A helical surface that mixes hydrocarbon with charge poses a chemical problem: a binder must cover the greasy side chains without stranding the charged ones away from water. Here that surface belongs to a pectinesterase inhibitor domain-containing protein from Asteroideae, and the partner is a 77-residue minibinder that docks through its second and third helices.

Target sequence: MKITKWEAAVLKDCVEDIKDTMDEITSSIKEISRIPKSADKSFAISNAQTWTSSAITDENSCLDGFSDGKVNPIIKQKITDIIVDLARVSSNALTEEFRSSGAD

Starting binder: MKEKTKKLIEEVKKFREEAKGKNPAVDILAGEILILLELIAFFKNDVLPNNKGGEIEELIEQSEELKEEIKEVKEKI

Predicted complex (target, then binder):
């Protein structure tokens, strides 16, 4: 698929947002893996939730880059569908991190 | 590259299937990786196939790291 120079710039900005998202998800998972050995489990869980929230912010930042309508609508729709699904699953991960702190 | 990503997808699907009904955290996290890999594949194959900057390669490497981190969660929780 051929894209314009403008489209490529917008898409590369989104790639950087997703790189940040993945760094934040990695940091969150590392905090989760430390919970069994942590002397302060609520701090580790709070850190994991903060990282996951930051990841969701960066996912939405990618979508914000498409708001000006300069990207091919087929490309925009495909990426939007994927990112919306990603944000939904990231929100489920945030809920599960909170549940890990509970006395269930 | 395409084959490497495909192999990674299959590995993550296996982790998710093994976690289903047993480990909700691994199930959810594996789902995140699969969606990220779908996005990476779209960037690599459909919109930025000639990108020389290495950004897509970095995402694939990060996906491997995420898979290893989930594996550690599975073993520890």
């Amino acid at each position: 698929m051929k894209i314009t120079k403008w489209e490529a710039a917008v898409l590369k900005d989104c790639v950087e947002d997703i790189k940040d998202t993945m760094d934040e998800i990695t940091s969150s998972i590392k905090e989760i893996s430390r919970i069994p050995k942590s002397a302060d489990k609520s701090f580790a869980i709070s850190n994991a939730q903060t990282w996951t929230s930051s990841a969701i912010t960066d996912e939405n930042s990618c979508l914000d880059g498409f708001s000006d309508g300069k990207v091919n609508p087929i490309i925009k729709q495909k990426i939007t569908d994927i990112i919306v699904d990603l944000a939904r699953v990231s929100s489920n991960a945030l809920t599960e991190e909170f549940r890990s702190s509970g006395a269930d | 590259m395409k084959e490497k990503t495909k192999k990674l997808i299959e590995e993550v699907k296996k982790f998710r299937e093994e976690a289903k009904g047993k480990n909700p955290a691994v199930d959810i996290l594996a789902g995140e990786i699969l969606i990220l890999l779908e996005l990476i594949a779209f960037f690599k194959n459909d919109v930025l196939p000639n990108n020389k900057g290495g950004e897509i390669e970095e995402l694939i490497e990060q996906s491997e790291e995420l898979k290893e981190e989930i594996k550690e969660v599975k073993e520890k929780i």

All structures and changes in binding described here are predictions, not measurements. Each mutant is built from the baseline, the best design so far, and swapped residues always belong to the binder.

## Positions 25 and 47

Carrying A25->E + V47->L, the binder is predicted to be essentially unchanged in binding. On helix 2, the alanine only grazes target E96; glutamate rests against it but brings a like charge. Leucine keeps valine's contact with target L11 and adds I75. Packing and repulsion may offset each other, and the starting design remains the baseline.

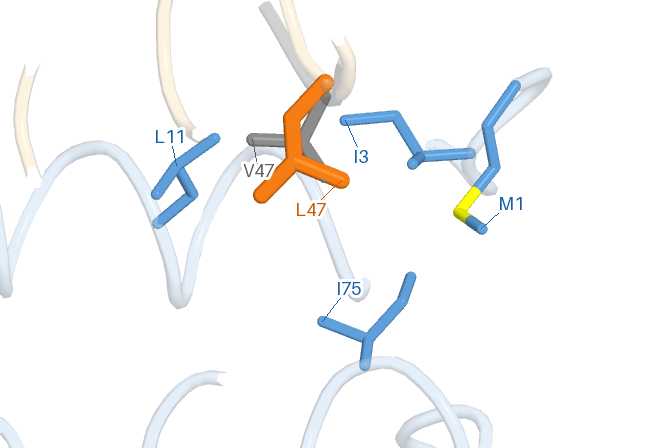
V47->L beside target L11 and I75, with the old side chain gray, the new one orange and target residues blue. Here and below, any dashes link polar atoms that lie close in one sampled model; some don't hold up in repeat predictions, and the text doesn't count them.

## Positions 38 and 66

Under E38->Q + L66->I, predicted affinity holds steady. Glutamine gives up helix 2's salt bridge to target K78. On helix 3, isoleucine keeps target M22 but loses I25 and T26. New contacts around binder residues 24 to 26 may compensate. Neither swap is kept.

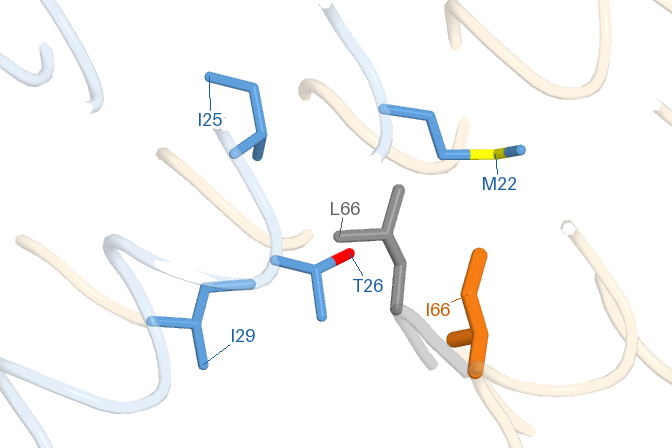
L66->I with target M22, I25, T26 and I29.

## Positions 62 and 63

With Q62->L + S63->A in place, the binder is expected to bind more tightly. Leucine trades glutamine's hydrogen bonds to target D23 and the K19 backbone for packing against K19, while keeping M22. Position 63 only skims M22 either way. Hydrocarbon may suit methionine and the lysine stem, and both new residues favor helices, but neither swap can be credited alone. This mutant becomes the baseline.

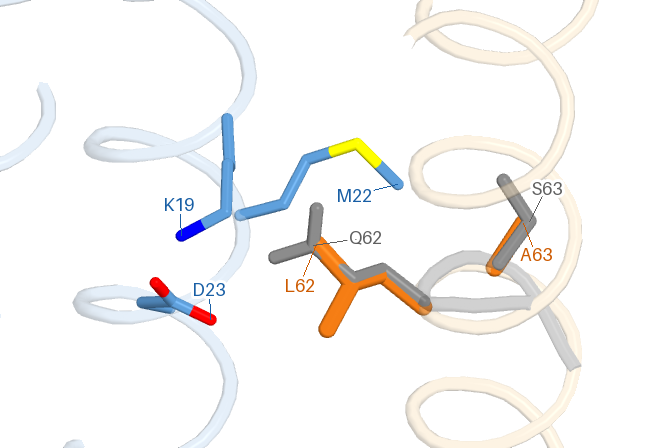
Q62->L + S63->A with target K19, M22 and D23.

## Position 35

The I35->Y mutant is predicted to be neither stronger nor weaker than the baseline. From the middle of helix 2, tyrosine meets the same target residues as isoleucine: D85, L86 and V89. The ring apparently fits without adding anything, so isoleucine stays.

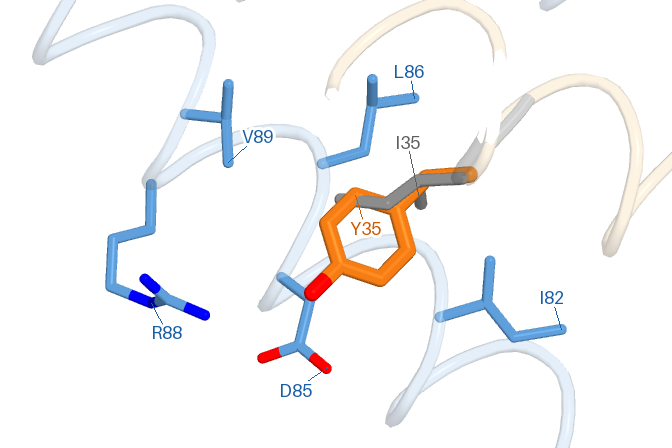
I35->Y with target D85, L86 and V89.

## Positions 47 and 62

Carrying V47->L + L62->K, the binder shows about the same computed binding. Either residue at 47 touches target L11 and I75. Lysine preserves the packing on target K19 and M22 and adds a salt bridge to D23. Its long stem plausibly substitutes for leucine, while the ion pair may only repay the cost of shedding water. The baseline stands.

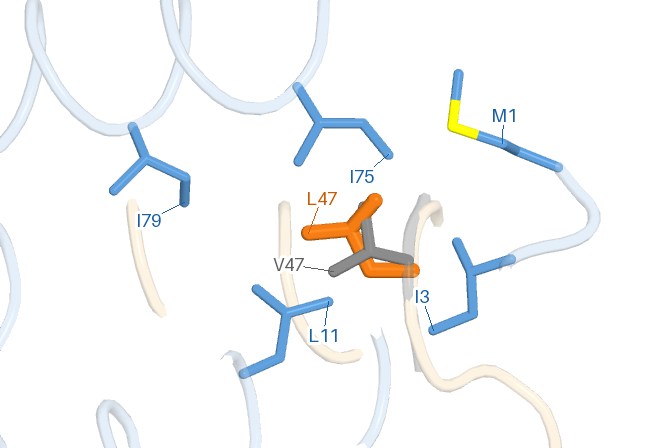
V47->L with target L11, I75 and I79.

## Positions 43 and 69

Under F43->Y + E69->S, predicted affinity goes down. Late in helix 2, tyrosine hydrogen-bonds to the backbone of target L11 and shifts from C14 toward I18 and I79, keeping V15. Serine on helix 3 hydrogen-bonds to target K30 but loses glutamate's packing on I29 and K30. Either a hydroxyl in greasy surroundings or the shortened side chain could be responsible. Both are dropped.

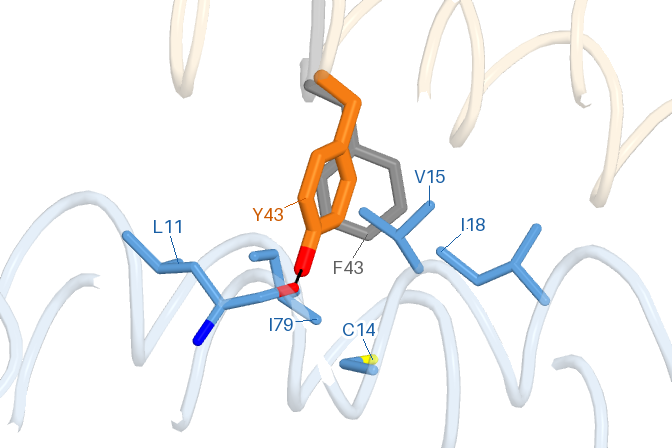
F43->Y with target L11, C14, V15, I18 and I79.

## Position 25

With A25->L, the binder is predicted to hold the target more tightly. Where alanine hardly reaches target E96, leucine lies against both E96 and I32. The nonpolar contact with I32, which the earlier glutamate did not make, is the likely benefit. This single swap enters the baseline.

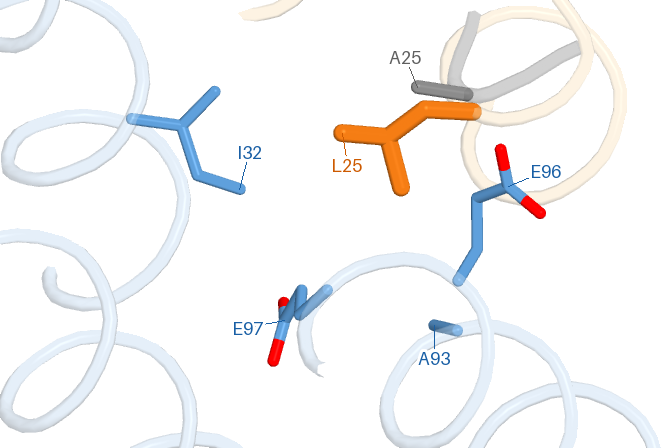
A25->L with target I32, A93, E96 and E97.

## Positions 50 and 52

The N50->Y + K52->E mutant is predicted to be the weaker binder. Neither loop residue has a steady target partner beforehand, and afterward only the tyrosine brushes target I3. These contacts do not explain the decline, although binder L48 and L59 lose some packing nearby. The pair is discarded.

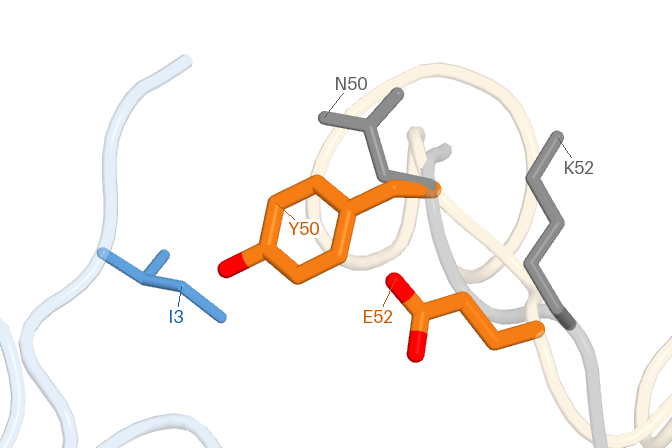
N50->Y + K52->E with target I3.

## Position 47

Carrying V47->L alone, the binder is essentially unchanged in predicted binding. Both side chains cover target L11 and I75 from the end of helix 2, so the extra carbon seems to find nothing new to bury. Valine stays.

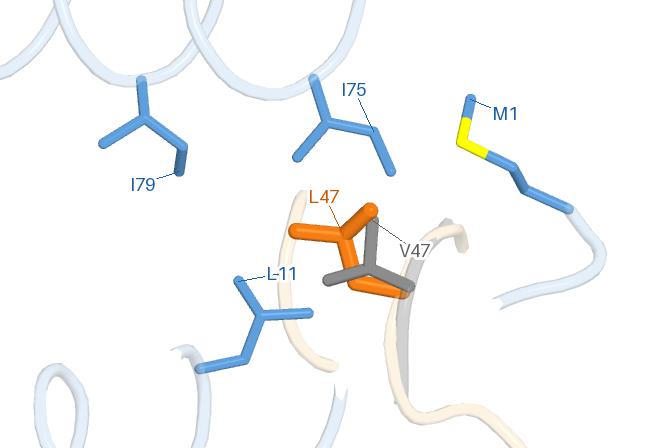
V47->L with target M1, L11, I75 and I79.

## Positions 25 and 63

Under L25->K + A63->L, predicted affinity falls sharply. Lysine gains a salt bridge to target E96 and a hydrogen bond to S100 but abandons I32. Leucine at 63 now presses on target M22, while binder L59 loses target I18. Lost nonpolar cover, crowding, or both could outweigh the polar gains. Neither swap is retained.

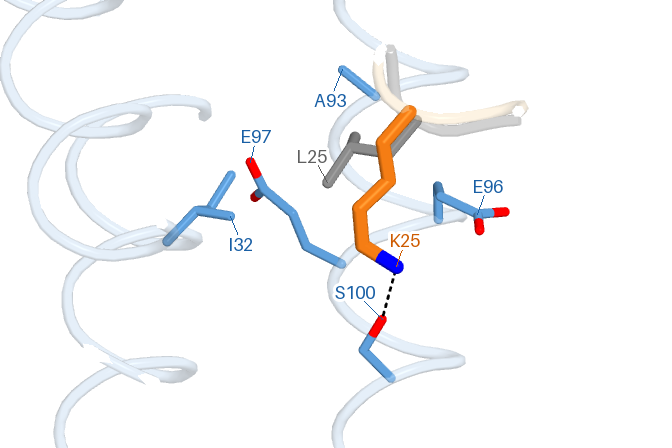
L25->K with target I32, E96 and S100.

## Positions 31 and 35

With G31->E + I35->P, the binder is expected to bind more loosely. Glutamate, like glycine, scarcely meets target V89. Proline keeps target L86 but loses D85 and V89, and it cannot donate the backbone hydrogen bond that helix 2 needs. That makes proline the likelier cause, though it is not tested alone. The baseline is kept.

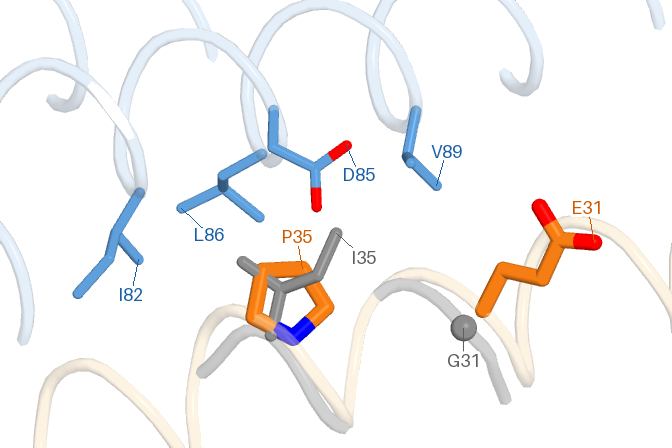
G31->E + I35->P with target I82, D85, L86 and V89.

## Position 31

The G31->Q mutant is computed to bind about as well as the baseline. Glutamine also just grazes target V89, suggesting that this position lies at the margin of the interface. Glycine stays.

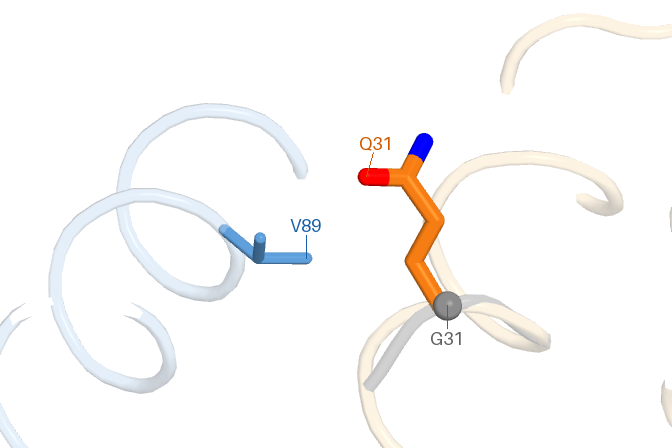
G31->Q with target V89.

## Positions 59 and 73

Carrying L59->W + V73->Y, the binder is severely impaired in predicted binding. On helix 3, L59 nestles among target V15, I18, K19 and M22; tryptophan retains only V15. Tyrosine at 73 exchanges target I32 for I29 and keeps S33. The rings may be too bulky to let the helix seat, but their effects cannot be separated. Both are rejected.

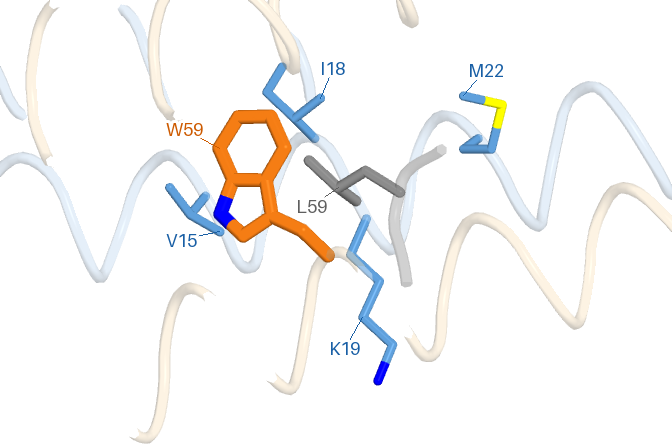
L59->W with target V15, I18, K19 and M22.

## Position 29

Under L29->K, predicted affinity drops steeply. The binder's leucine, on helix 2, rests on target I29; lysine moves to target I25 and finds no salt bridge. An unpaired charge among isoleucines is probably costly, and contacts as distant as binder L48 with target K12 also disappear. Leucine stays.

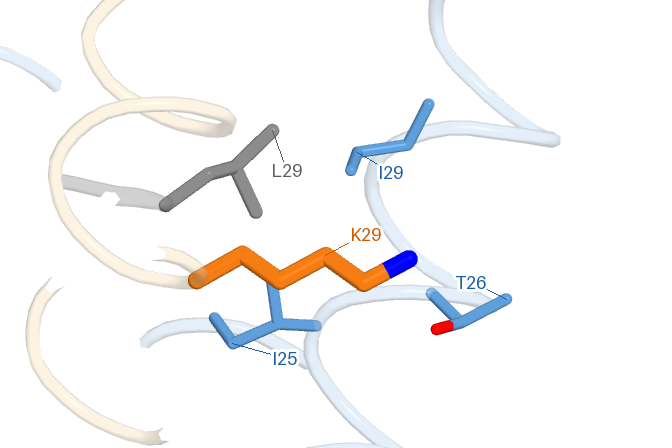
L29->K with target I25, T26 and I29, the old binder overlaid on the new pose.

## Position 35

With I35->V, the binder is expected to bind much as before. The shorter side chain loses target V89 but keeps D85 and L86. Together with the tyrosine result, this suggests that size matters little here. The baseline is unchanged.

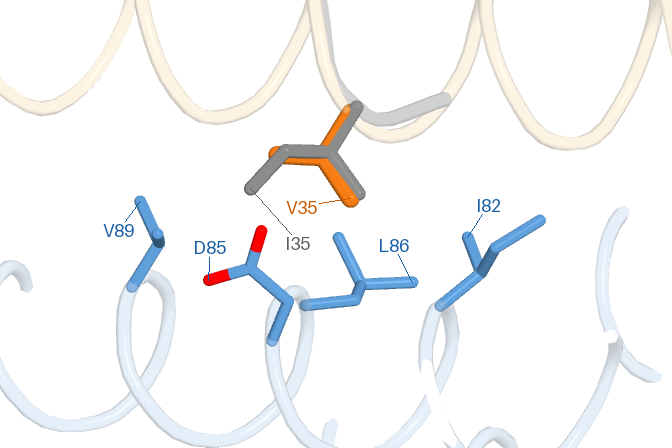
I35->V with target D85, L86 and V89.

## Positions 46 and 59

The D46->N + L59->G mutant is predicted to be a far weaker binder. Position 46 loses its backbone hydrogen bond to target M1. Glycine gives up all of leucine's packing on target V15, I18, K19 and M22, probably leaving a cavity and loosening helix 3. That looks like the larger loss, although the swaps are not tested separately. Neither is kept.

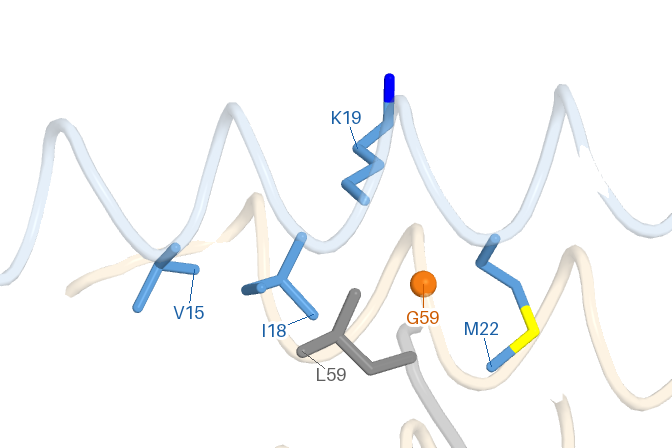
L59->G with target V15, I18, K19 and M22.

## What the target asks of a binder

The best design overall carries A25->L + Q62->L + S63->A. It is predicted to bind better than the starting design, with a confidently modelled interface.

Final binder: MKEKTKKLIEEVKKFREEAKGKNPLVDILAGEILILLELIAFFKNDVLPNNKGGEIEELIELAEELKEEIKEVKEKI

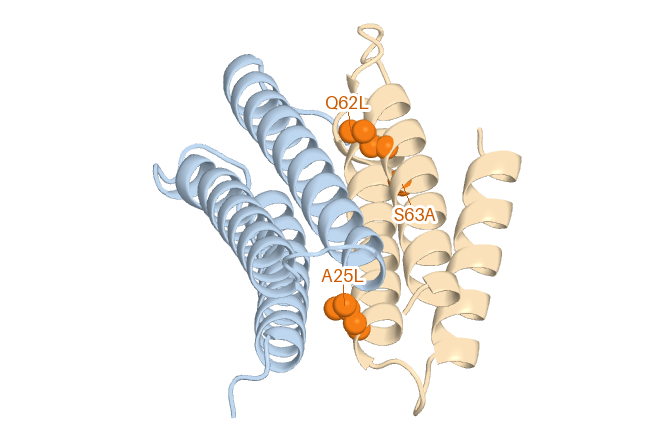
The final complex, with the target pale blue, the binder pale orange and side chains that differ from the start as orange spheres.

The predictions favor medium-sized aliphatic side chains along the target's nonpolar stripe. The clearest evidence, from single swaps, supports binder L25 against target I32 and binder L29 against target I29. Paired swaps point to binder L59 among target V15, I18, K19 and M22, with leucine or lysine at 62 and a small residue at 63. Binder I28, L36, L39, F42 and L48 also carry the modelled interface, though they are never varied.

Other binder positions are more permissive: 35 accepts isoleucine, valine or tyrosine, 47 valine or leucine, and 31 glycine or glutamine. No mutant that adds a salt bridge or hydrogen bond from a swapped side chain improves predicted binding. The models argue against lysine at 29 and, less directly, against lysine at 25 together with leucine at 63, proline at 35, and tryptophan or glycine at 59. Above all, they favor close nonpolar packing with side chains that fit the available space.